The starting design was a 120-residue nanobody (VHH) modelled against an RNA-binding protein, or possibly one domain of it, from unclassified Candidatus Omnitrophota. Every structure and binding outcome here was computed, and nothing was measured.

Target sequence: MTRKKGKKPEEIGLIISQVIKKLDTKTHGSIEEIVQAWHNAVEAKAISHTKPVAIKKNILTIEVDSSTWLYMLSLKKKNTLLKMQKALGKEKIKDIRFRMGEIM

Starting design: QVQLQESGGGLVQPGGSLRLSCAASGSISSDNAMGWYRQTPGNQRELVATILTEELFNYADSLKGRFTISRENAENTVYLQMNSLKPEDTAIYYCKYVDFGSPRGPETYWGQGTQVTVSS

Modelled complex:
Amino acid sequence: MTRKKGKKPEEIGLIISQVIKKLDTKTHGSIEEIVQAWHNAVEAKAISHTKPVAIKKNILTIEVDSSTWLYMLSLKKKNTLLKMQKALGKEKIKDIRFRMGEIM
Amino acid sequence: QVQLQESGGGLVQPGGSLRLSCAASGSISSDNAMGWYRQTPGNQRELVATILTEELFNYADSLKGRFTISRENAENTVYLQMNSLKPEDTAIYYCKYVDFGSPRGPETYWGQGTQVTVSS
């Protein structure tokens, strides 16, 4: 649905949900948005093996606790980056880098 | 169940400094973020700073480098060092804790708030 119309009941429900989310964004920090976007961009199984740890010059660094997960995430990097950009905006995130680390 | 204990607020003259502390206790998850928000009468709560790691933090643009957030993971404590305080910084400051490890999605906890008053 790419139309800008809130005339159907289902579209009214979506508009109300968007208003509620906009009201919440004034209480959310950008760090919370990054963590949530990451959780939504990867498989649920990957969440416990990864952690956002830094963002510098719009490059997000993710620590990964195993070489297997690092390899799998690297294969999917382009698609994951697109999802992150859709959620946060291209100006906020330009690339994702992975490094081995302990998830604590 | 996470409990937040705030301290460090008070009355200070313009140009002064305060350091806020917030200690989290209870069912602390390893996947959490902490932060500070503030609220003035008649306005919505606004972000001051949030932190996940020593390398992943954010500040509201209006602070212009006067405030520094840090955390001590071993004690589950977040700090806000506030320097060069201005009357515009007068507000109730709230500690926020977000647990990202909950299976039902993020769970948010707020402190009771601590008053910061900057007055000449």
């Amino acid at each position: 649905m790419t139309r800008k119309k809130g005339k159907k009941p289902e579209e009214i429900g979506l508009i109300i949900s968007q208003v509620i989310k906009k009201l919440d964004t004034k209480t959310h920090g950008s760090i919370e948005e990054i963590v949530q976007a990451w959780h939504n961009a990867v498989e649920a199984k990957a969440i416990s093996h990864t952690k956002p740890v830094a963002i510098k010059k719009n490059i997000l660094t993710i620590e990964v606790d195993s070489s297997t997960w690092l390899y799998m995430l690297s294969l999917k990097k382009k698609n994951t980056l697109l999802k992150m950009q859709k959620a946060l905006g291209k100006e906020k995130i330009k690339d994702i880098r992975f490094r081995m680390g302990e998830i604590m | 169940q996470v409990q937040l204990q705030e301290s460090g607020g008070g009355l200070v003259q313009p140009g002064g400094s305060l350091r806020l502390s917030c200690a989290a206790s209870g069912s602390i998850s390893s996947d959490n973020a902490m932060g500070w928000y503030r609220q003035t009468p008649g306005n919505q709560r606004e972000l001051v700073a949030t932190i996940l790691t020593e390398e992943l933090f954010n500040y509201a643009d209006s602070l212009k480098g006067r405030f520094t957030i840090s955390r001590e993971n071993a004690e589950n404590t977040v700090y806000l060092q506030m320097n060069s305080l201005k009357p515009e910084d007068t507000a109730i400051y709230y500690c926020k804790y977000v647990d990202f490890g909950s299976p039902r999605g993020p769970e948010t906890y707020w402190g009771q708030g601590t008053q910061v008053t900057v007055s000449s």

Numbering runs sequentially along each chain, with no antibody scheme. Residues belong to the binder unless marked as the target's.

The nanobody sat across a helix and a neighbouring strand of the target. In CDR2, L56 lay between target I31 on the helix and target P52 to I55 on the strand, with L52 beside it. T53 hydrogen-bonded to the backbone of target V53, N58 bonded to target S30, and E55 formed salt bridges with target K56 and R99. In CDR3, K96, V98 and F100 gathered around target E32. Framework residues Y37 and L47 met target T27 to G29.

Each mutant was made from the best design so far, called the parent sequence, and replaced it only if predicted to bind better.

## Mutant 1: F57T+P106M

F57 in CDR2 had only grazed target I31, as P106 in CDR3 had target Q36. Think of F57T+P106M as a predicted upgrade to binding; both edits were carried forward. The pose shifted and M106 settled against target E32, while T57 stayed marginal. Methionine's longer, flexible side chain may have reached the helix more easily, but neither edit was tested alone.

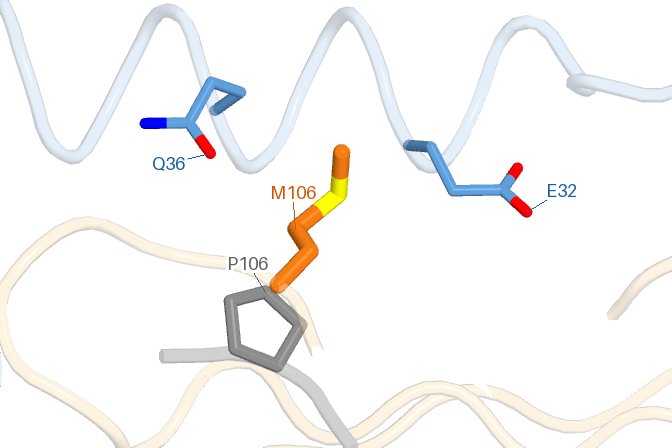
P106M beside target E32 and Q36, with the old side chain in gray, the new one in orange and target residues in blue. The close-ups each come from a single predicted structure, whose polar contacts are dashed; the discussion ignores those that don't recur across predictions.

## Mutant 2: L52I+R104K

L52 had rested on target P52, while R104 in CDR3 had no steady partner. Benchmarked against the parent sequence, the mutant ranked lower for predicted binding. I52 leaned on target I31 instead, and K104 stayed free. Branching nearer the backbone may have suited position 52 poorly, though the lysine could have contributed.

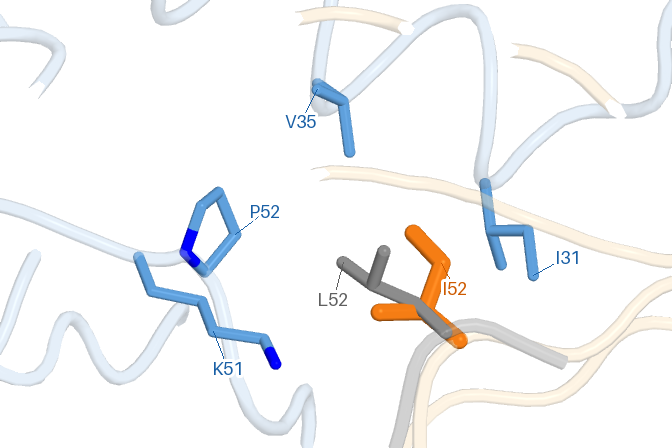
L52I with target I31, V35, K51 and P52.

## Mutant 3: L56I

L56 had touched target I31, P52, V53, A54 and I55. For predicted binding, the result was a large loss relative to the parent sequence. I56 no longer reached target I55, L52 moved from target P52 to V35, and Y37 lost its hydrogen bond to target T27. Because leucine and isoleucine are hydrophobic isomers, shape was the likely cause.

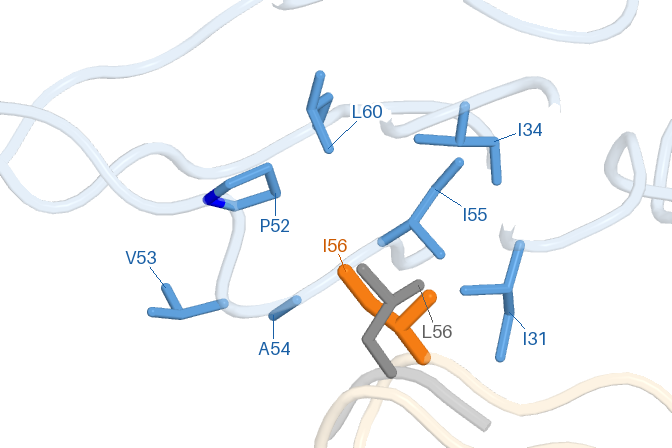
L56I among target I31, I34, P52 to I55 and L60.

## Mutant 4: L52E

This edit put an acid in place of the leucine lying against target P52. Applied to the parent sequence, L52E strongly disfavored predicted binding. The mutant could not be placed reliably on the target. A plausible reason was the cost of stripping water from a carboxylate beside largely nonpolar side chains.

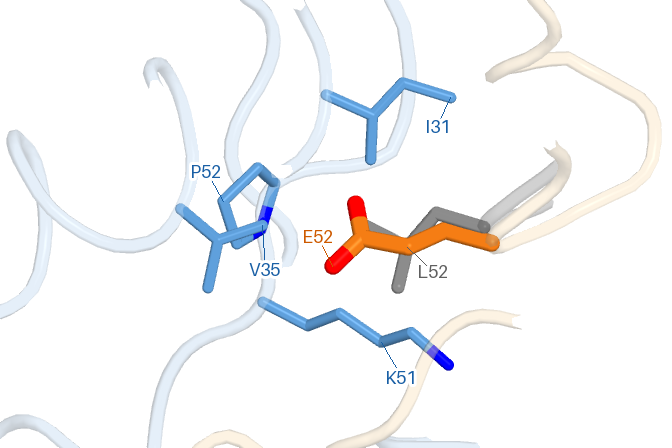
L52E laid onto the parent's pose, with target I31, V35, K51 and P52.

## Mutant 5: A33F

A33 in CDR1 had just brushed target I31. Think of A33F as a neutral edit for predicted binding; it was not kept. The ring met target I31, E32 and V35, and the pose shifted. New contacts formed with target K51 and S30, but L52, N58 and V98 lost their packing against target P52, I31 and E32, respectively. The gains and losses apparently cancelled.

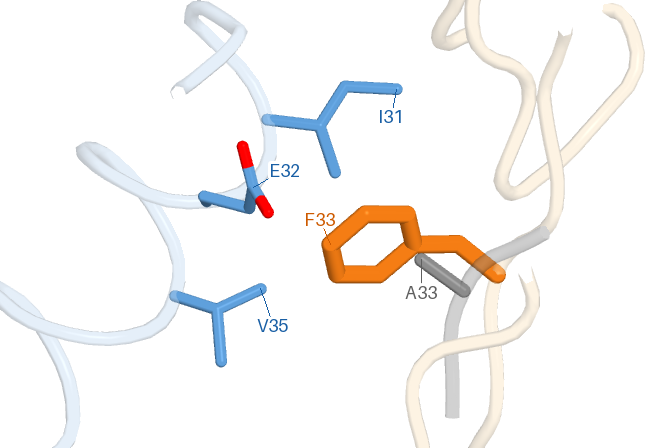
A33F with target I31, E32 and V35.

## Mutant 6: L56Q+Y109H

L56 had bridged the target's helix and strand, whereas Y109 in CDR3 had made no lasting contact. Against the parent sequence, this mutant ranked far lower for predicted binding. No dependable pose emerged. A polar amide in leucine's hydrophobic seat was the likelier cause, although Y109H was not tested separately.

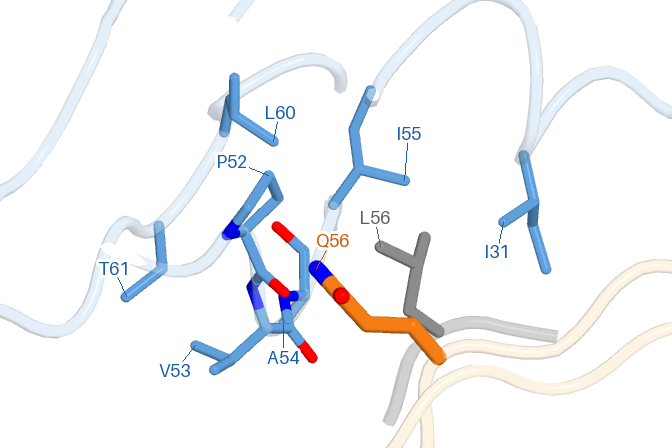
L56Q laid onto the parent's pose, near target I31, P52 to I55, L60 and T61.

## Mutant 7: N58M+K96Y

N58 had lain against target I31, and K96 had formed a salt bridge with target E32. The predicted result for binding was a large loss relative to the parent sequence. The mutant's placement was uncertain, so its contacts could not explain the result. Losing the small amide, losing the charge or adding bulk at both sites could have been responsible.

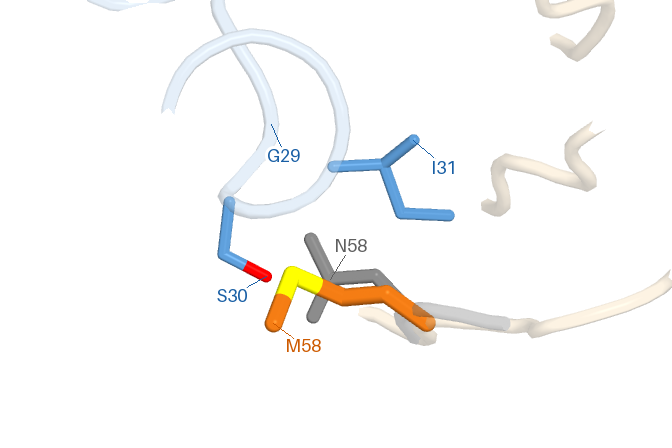
N58M laid onto the parent's pose, with target G29, S30 and I31.

## Mutant 8: R104F

R104 had no consistent contact with the target. Applied to the parent sequence, R104F was predicted to be binding-neutral and was not kept. F104 found no partner either, which probably explained why exchanging a charge for an aromatic ring mattered so little.

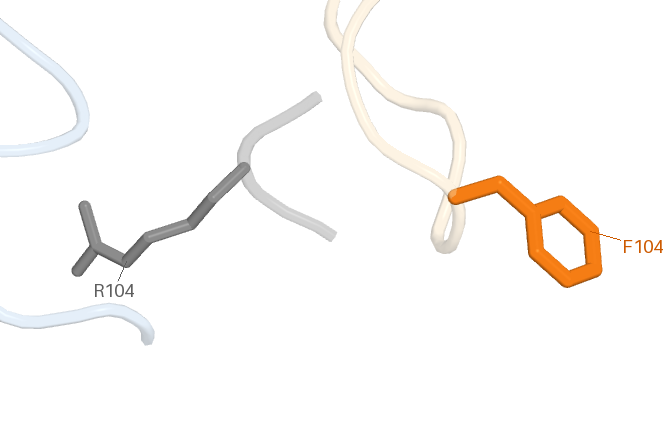
R104F with the old binder laid onto the new pose and no target residue close enough to draw.

## Mutant 9: E55I+G105L

E55 had touched target A54 and paired with target K56 and R99, while G105 in CDR3 had no steady contact. Think of E55I+G105L as a large downgrade to predicted binding. The modelling gave no trustworthy pose. Isoleucine cannot form salt bridges, which offered one explanation, but replacing a flexible glycine may also have strained CDR3.

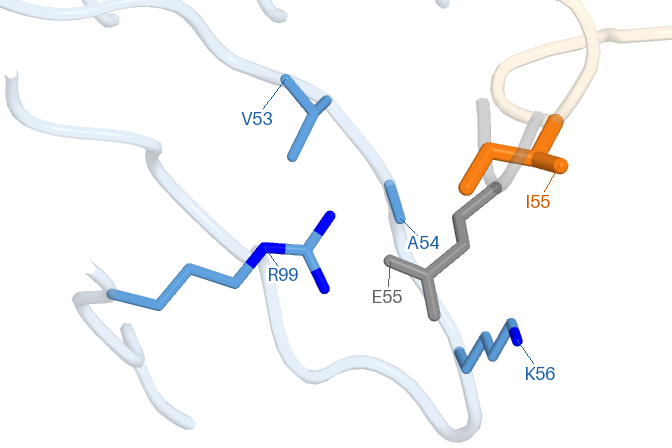
E55I with target V53, A54, K56 and R99.

## Mutant 10: D31I+R104S

D31 in CDR1 had lightly touched target H39, and R104 had no regular partner. Benchmarked against the parent sequence, the mutant ranked higher for predicted binding, and both edits were carried forward. Neither new side chain held a steady contact, so the contacts did not explain the gain, and neither edit could be credited alone.

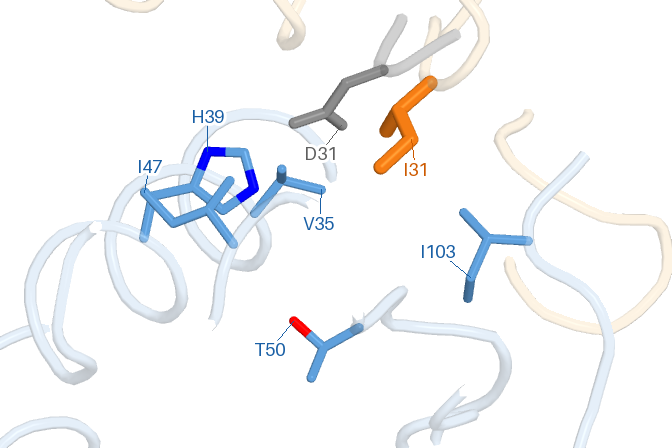
Binder edit D31I with target V35, H39, I47, T50 and I103.

## Mutant 11: T53E+F100S

T53 had rested on target V53 and hydrogen-bonded to its backbone, while F100 had covered target E32 and V35. In modelled binding, the result was a large loss relative to the parent sequence. The nanobody took a different pose, with neither new residue steadily engaged. Giving up holds on strand and helix together probably undid the original arrangement.

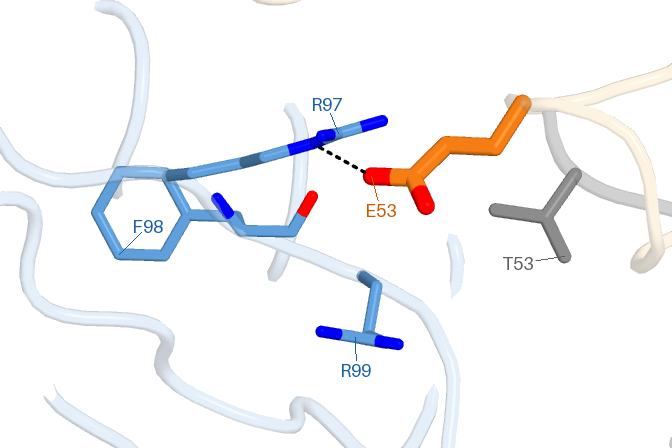
T53E with the old binder laid onto the new pose, near target R97, F98 and R99.

## Mutant 12: L52F+N58D

L52 had contacted target I31 and P52, and N58 had touched target I31 and hydrogen-bonded to target S30. Applied to the parent sequence, the pair strongly disfavored predicted binding. Yet F52 also reached target V35 and K51, and D58 added a bond to the backbone of target S30. Elsewhere, K96 lost its bond to target T27, and M106 moved from target E32 to Q36. Extra bulk or a partly buried charge may have cost more than the added contacts returned.

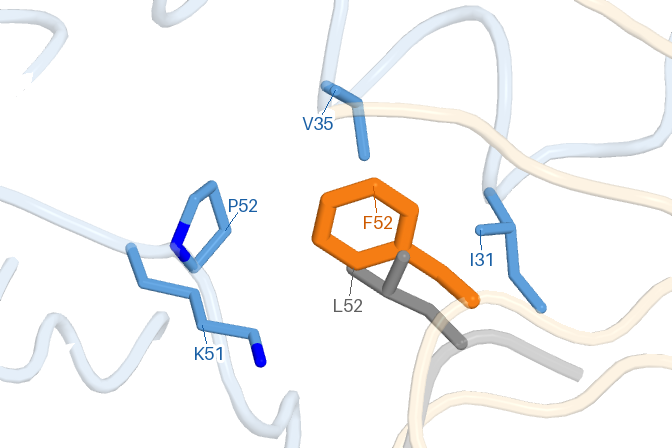
L52F with target I31, V35, K51 and P52.

## Mutant 13: T53Y+L56V

T53 had bonded to the backbone of target V53, and L56 had spanned target I31 and the strand. Think of this pair as a steep predicted downgrade to binding. No pose could be assigned with confidence. Tyrosine may have been too large to sit so near the strand, valine too short to fill leucine's space, or both.

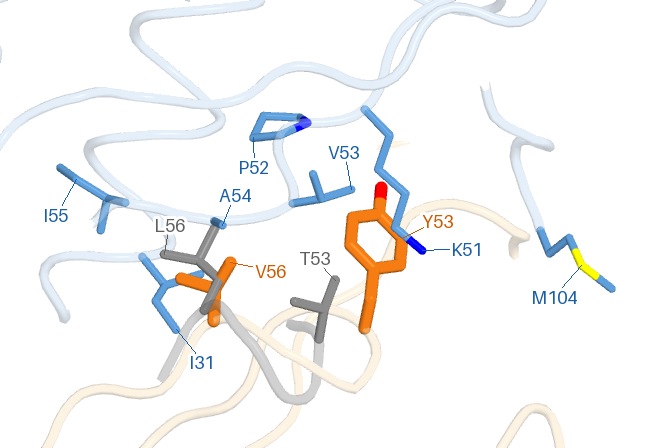
T53Y+L56V laid onto the parent's pose, with target I31, K51 to I55 and M104.

## Mutant 14: K96Y+M106F

K96 had bonded to the backbone of target T27 and paired with target E32, which M106 also touched. Benchmarked against the parent sequence, the mutant ranked about equally for predicted binding and was not kept. In a shifted pose, Y96 hydrogen-bonded to target E32, F106 lay along target V35, Q36 and H39, and Y37 let go of target T27. The new contacts may have offset the lost salt bridge. K96Y was thus tolerable here, casting some suspicion on N58M in mutant 7.

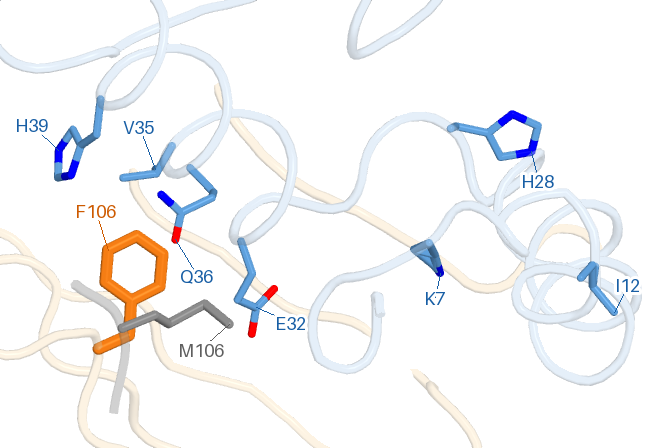
M106F with nearby target residues including E32, V35, Q36 and H39.

## Mutant 15: T53Y+K96Q

T53 had held the backbone of target V53, and K96 had engaged target T27 and E32. For computed binding, the result was a large loss relative to the parent sequence. The complex had no reliable arrangement. Since position 96 had tolerated one replacement and every mutant lacking T53 had fared badly, T53Y was the stronger suspect, though it was never isolated.

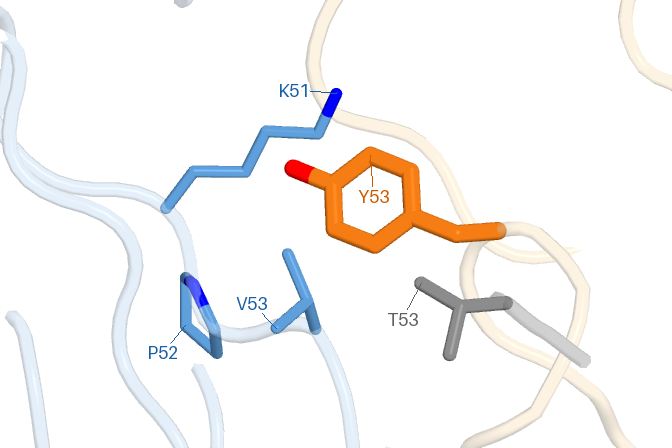
T53Y with target K51, P52 and V53.

## Mutant 16: G101L

G101 in CDR3 had made no steady contact. Applied to the parent sequence, G101L favored predicted binding and was carried forward. L101 itself only skimmed target H39 and I47. However, binder S30 gained contact with target I103, L52 with target K51, and M106 with target Q36, while Y37 released target T27. The benefit may have been indirect, with a less flexible loop adjusting how other residues sat.

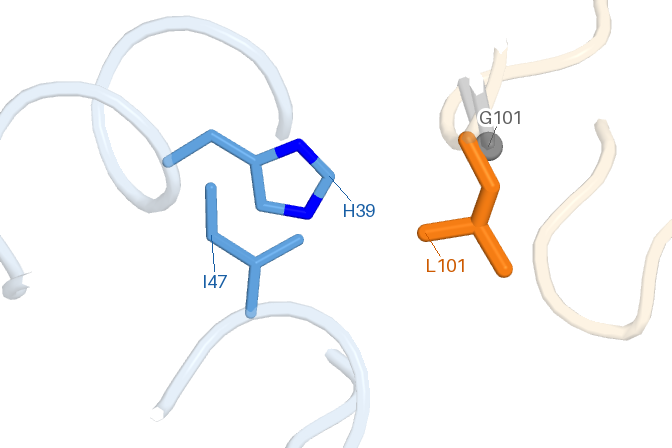
G101L with target H39 and I47.

## Mutant 17: I31V+L56I

Binder I31 had by now settled against target K51 and I103, and L56 touched target I31, P52, V53 and I55. Think of I31V+L56I as a large downgrade to predicted binding. The shorter V31 lost target I103, I56 again missed target I55, and E55 lost its salt bridge to target R99. Given its effect alone in mutant 3, L56I probably accounted for much of the drop.

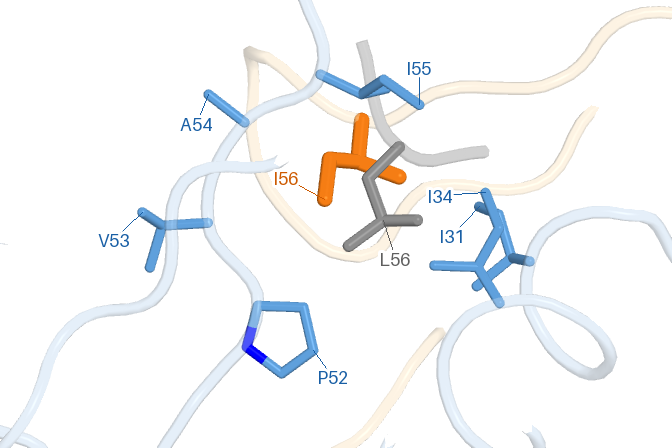
L56I with target I31, I34 and P52 to I55.

## The final design

The best design was mutant 16, carrying D31I+F57T+G101L+R104S+P106M. It was predicted to bind far better than the starting design, and its interface was modelled with confidence.

Final sequence: QVQLQESGGGLVQPGGSLRLSCAASGSISSINAMGWYRQTPGNQRELVATILTEELTNYADSLKGRFTISRENAENTVYLQMNSLKPEDTAIYYCKYVDFLSPSGMETYWGQGTQVTVSS

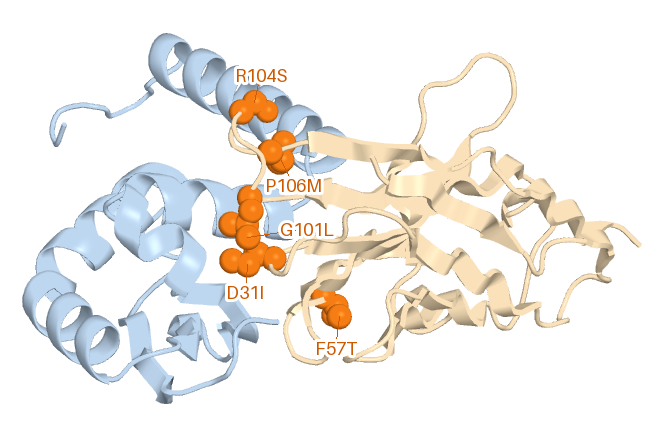
The whole final complex, with the target in pale blue, the binder in pale orange and side chains that differ from the start as orange spheres.

## What the target wanted from a binder

The predictions favored keeping the CDR2 core against target I31 and the adjoining strand. Single edits gave the clearest evidence: position 56 called for leucine's shape, which reached target I55, and position 52 favored leucine over glutamate. Paired edits suggested, less directly, a small hydrogen-bonding threonine at 53 for the backbone of target V53, an acid at 55 for target K56 and R99, and asparagine at 58 for target S30.

Along the helix, the predictions favored a polar partner for target E32 at position 96, either lysine or, alongside F106, tyrosine. Hydrophobic V98, F100 and M106 covered the surface formed by target E32, V35 and Q36. At the edge of the final interface, binder S30 and I31 reached target I103.

Every predicted gain came from editing positions that had made little or no contact, and each included a new aliphatic or methionine side chain, although only L101 was isolated. The changes to avoid were β-branched or polar residues at 56, a charge at 52 and, more tentatively, other shapes at 52, larger residues at 53 and replacements at 55 or 58. Extra contacts alone did not ensure better predicted binding.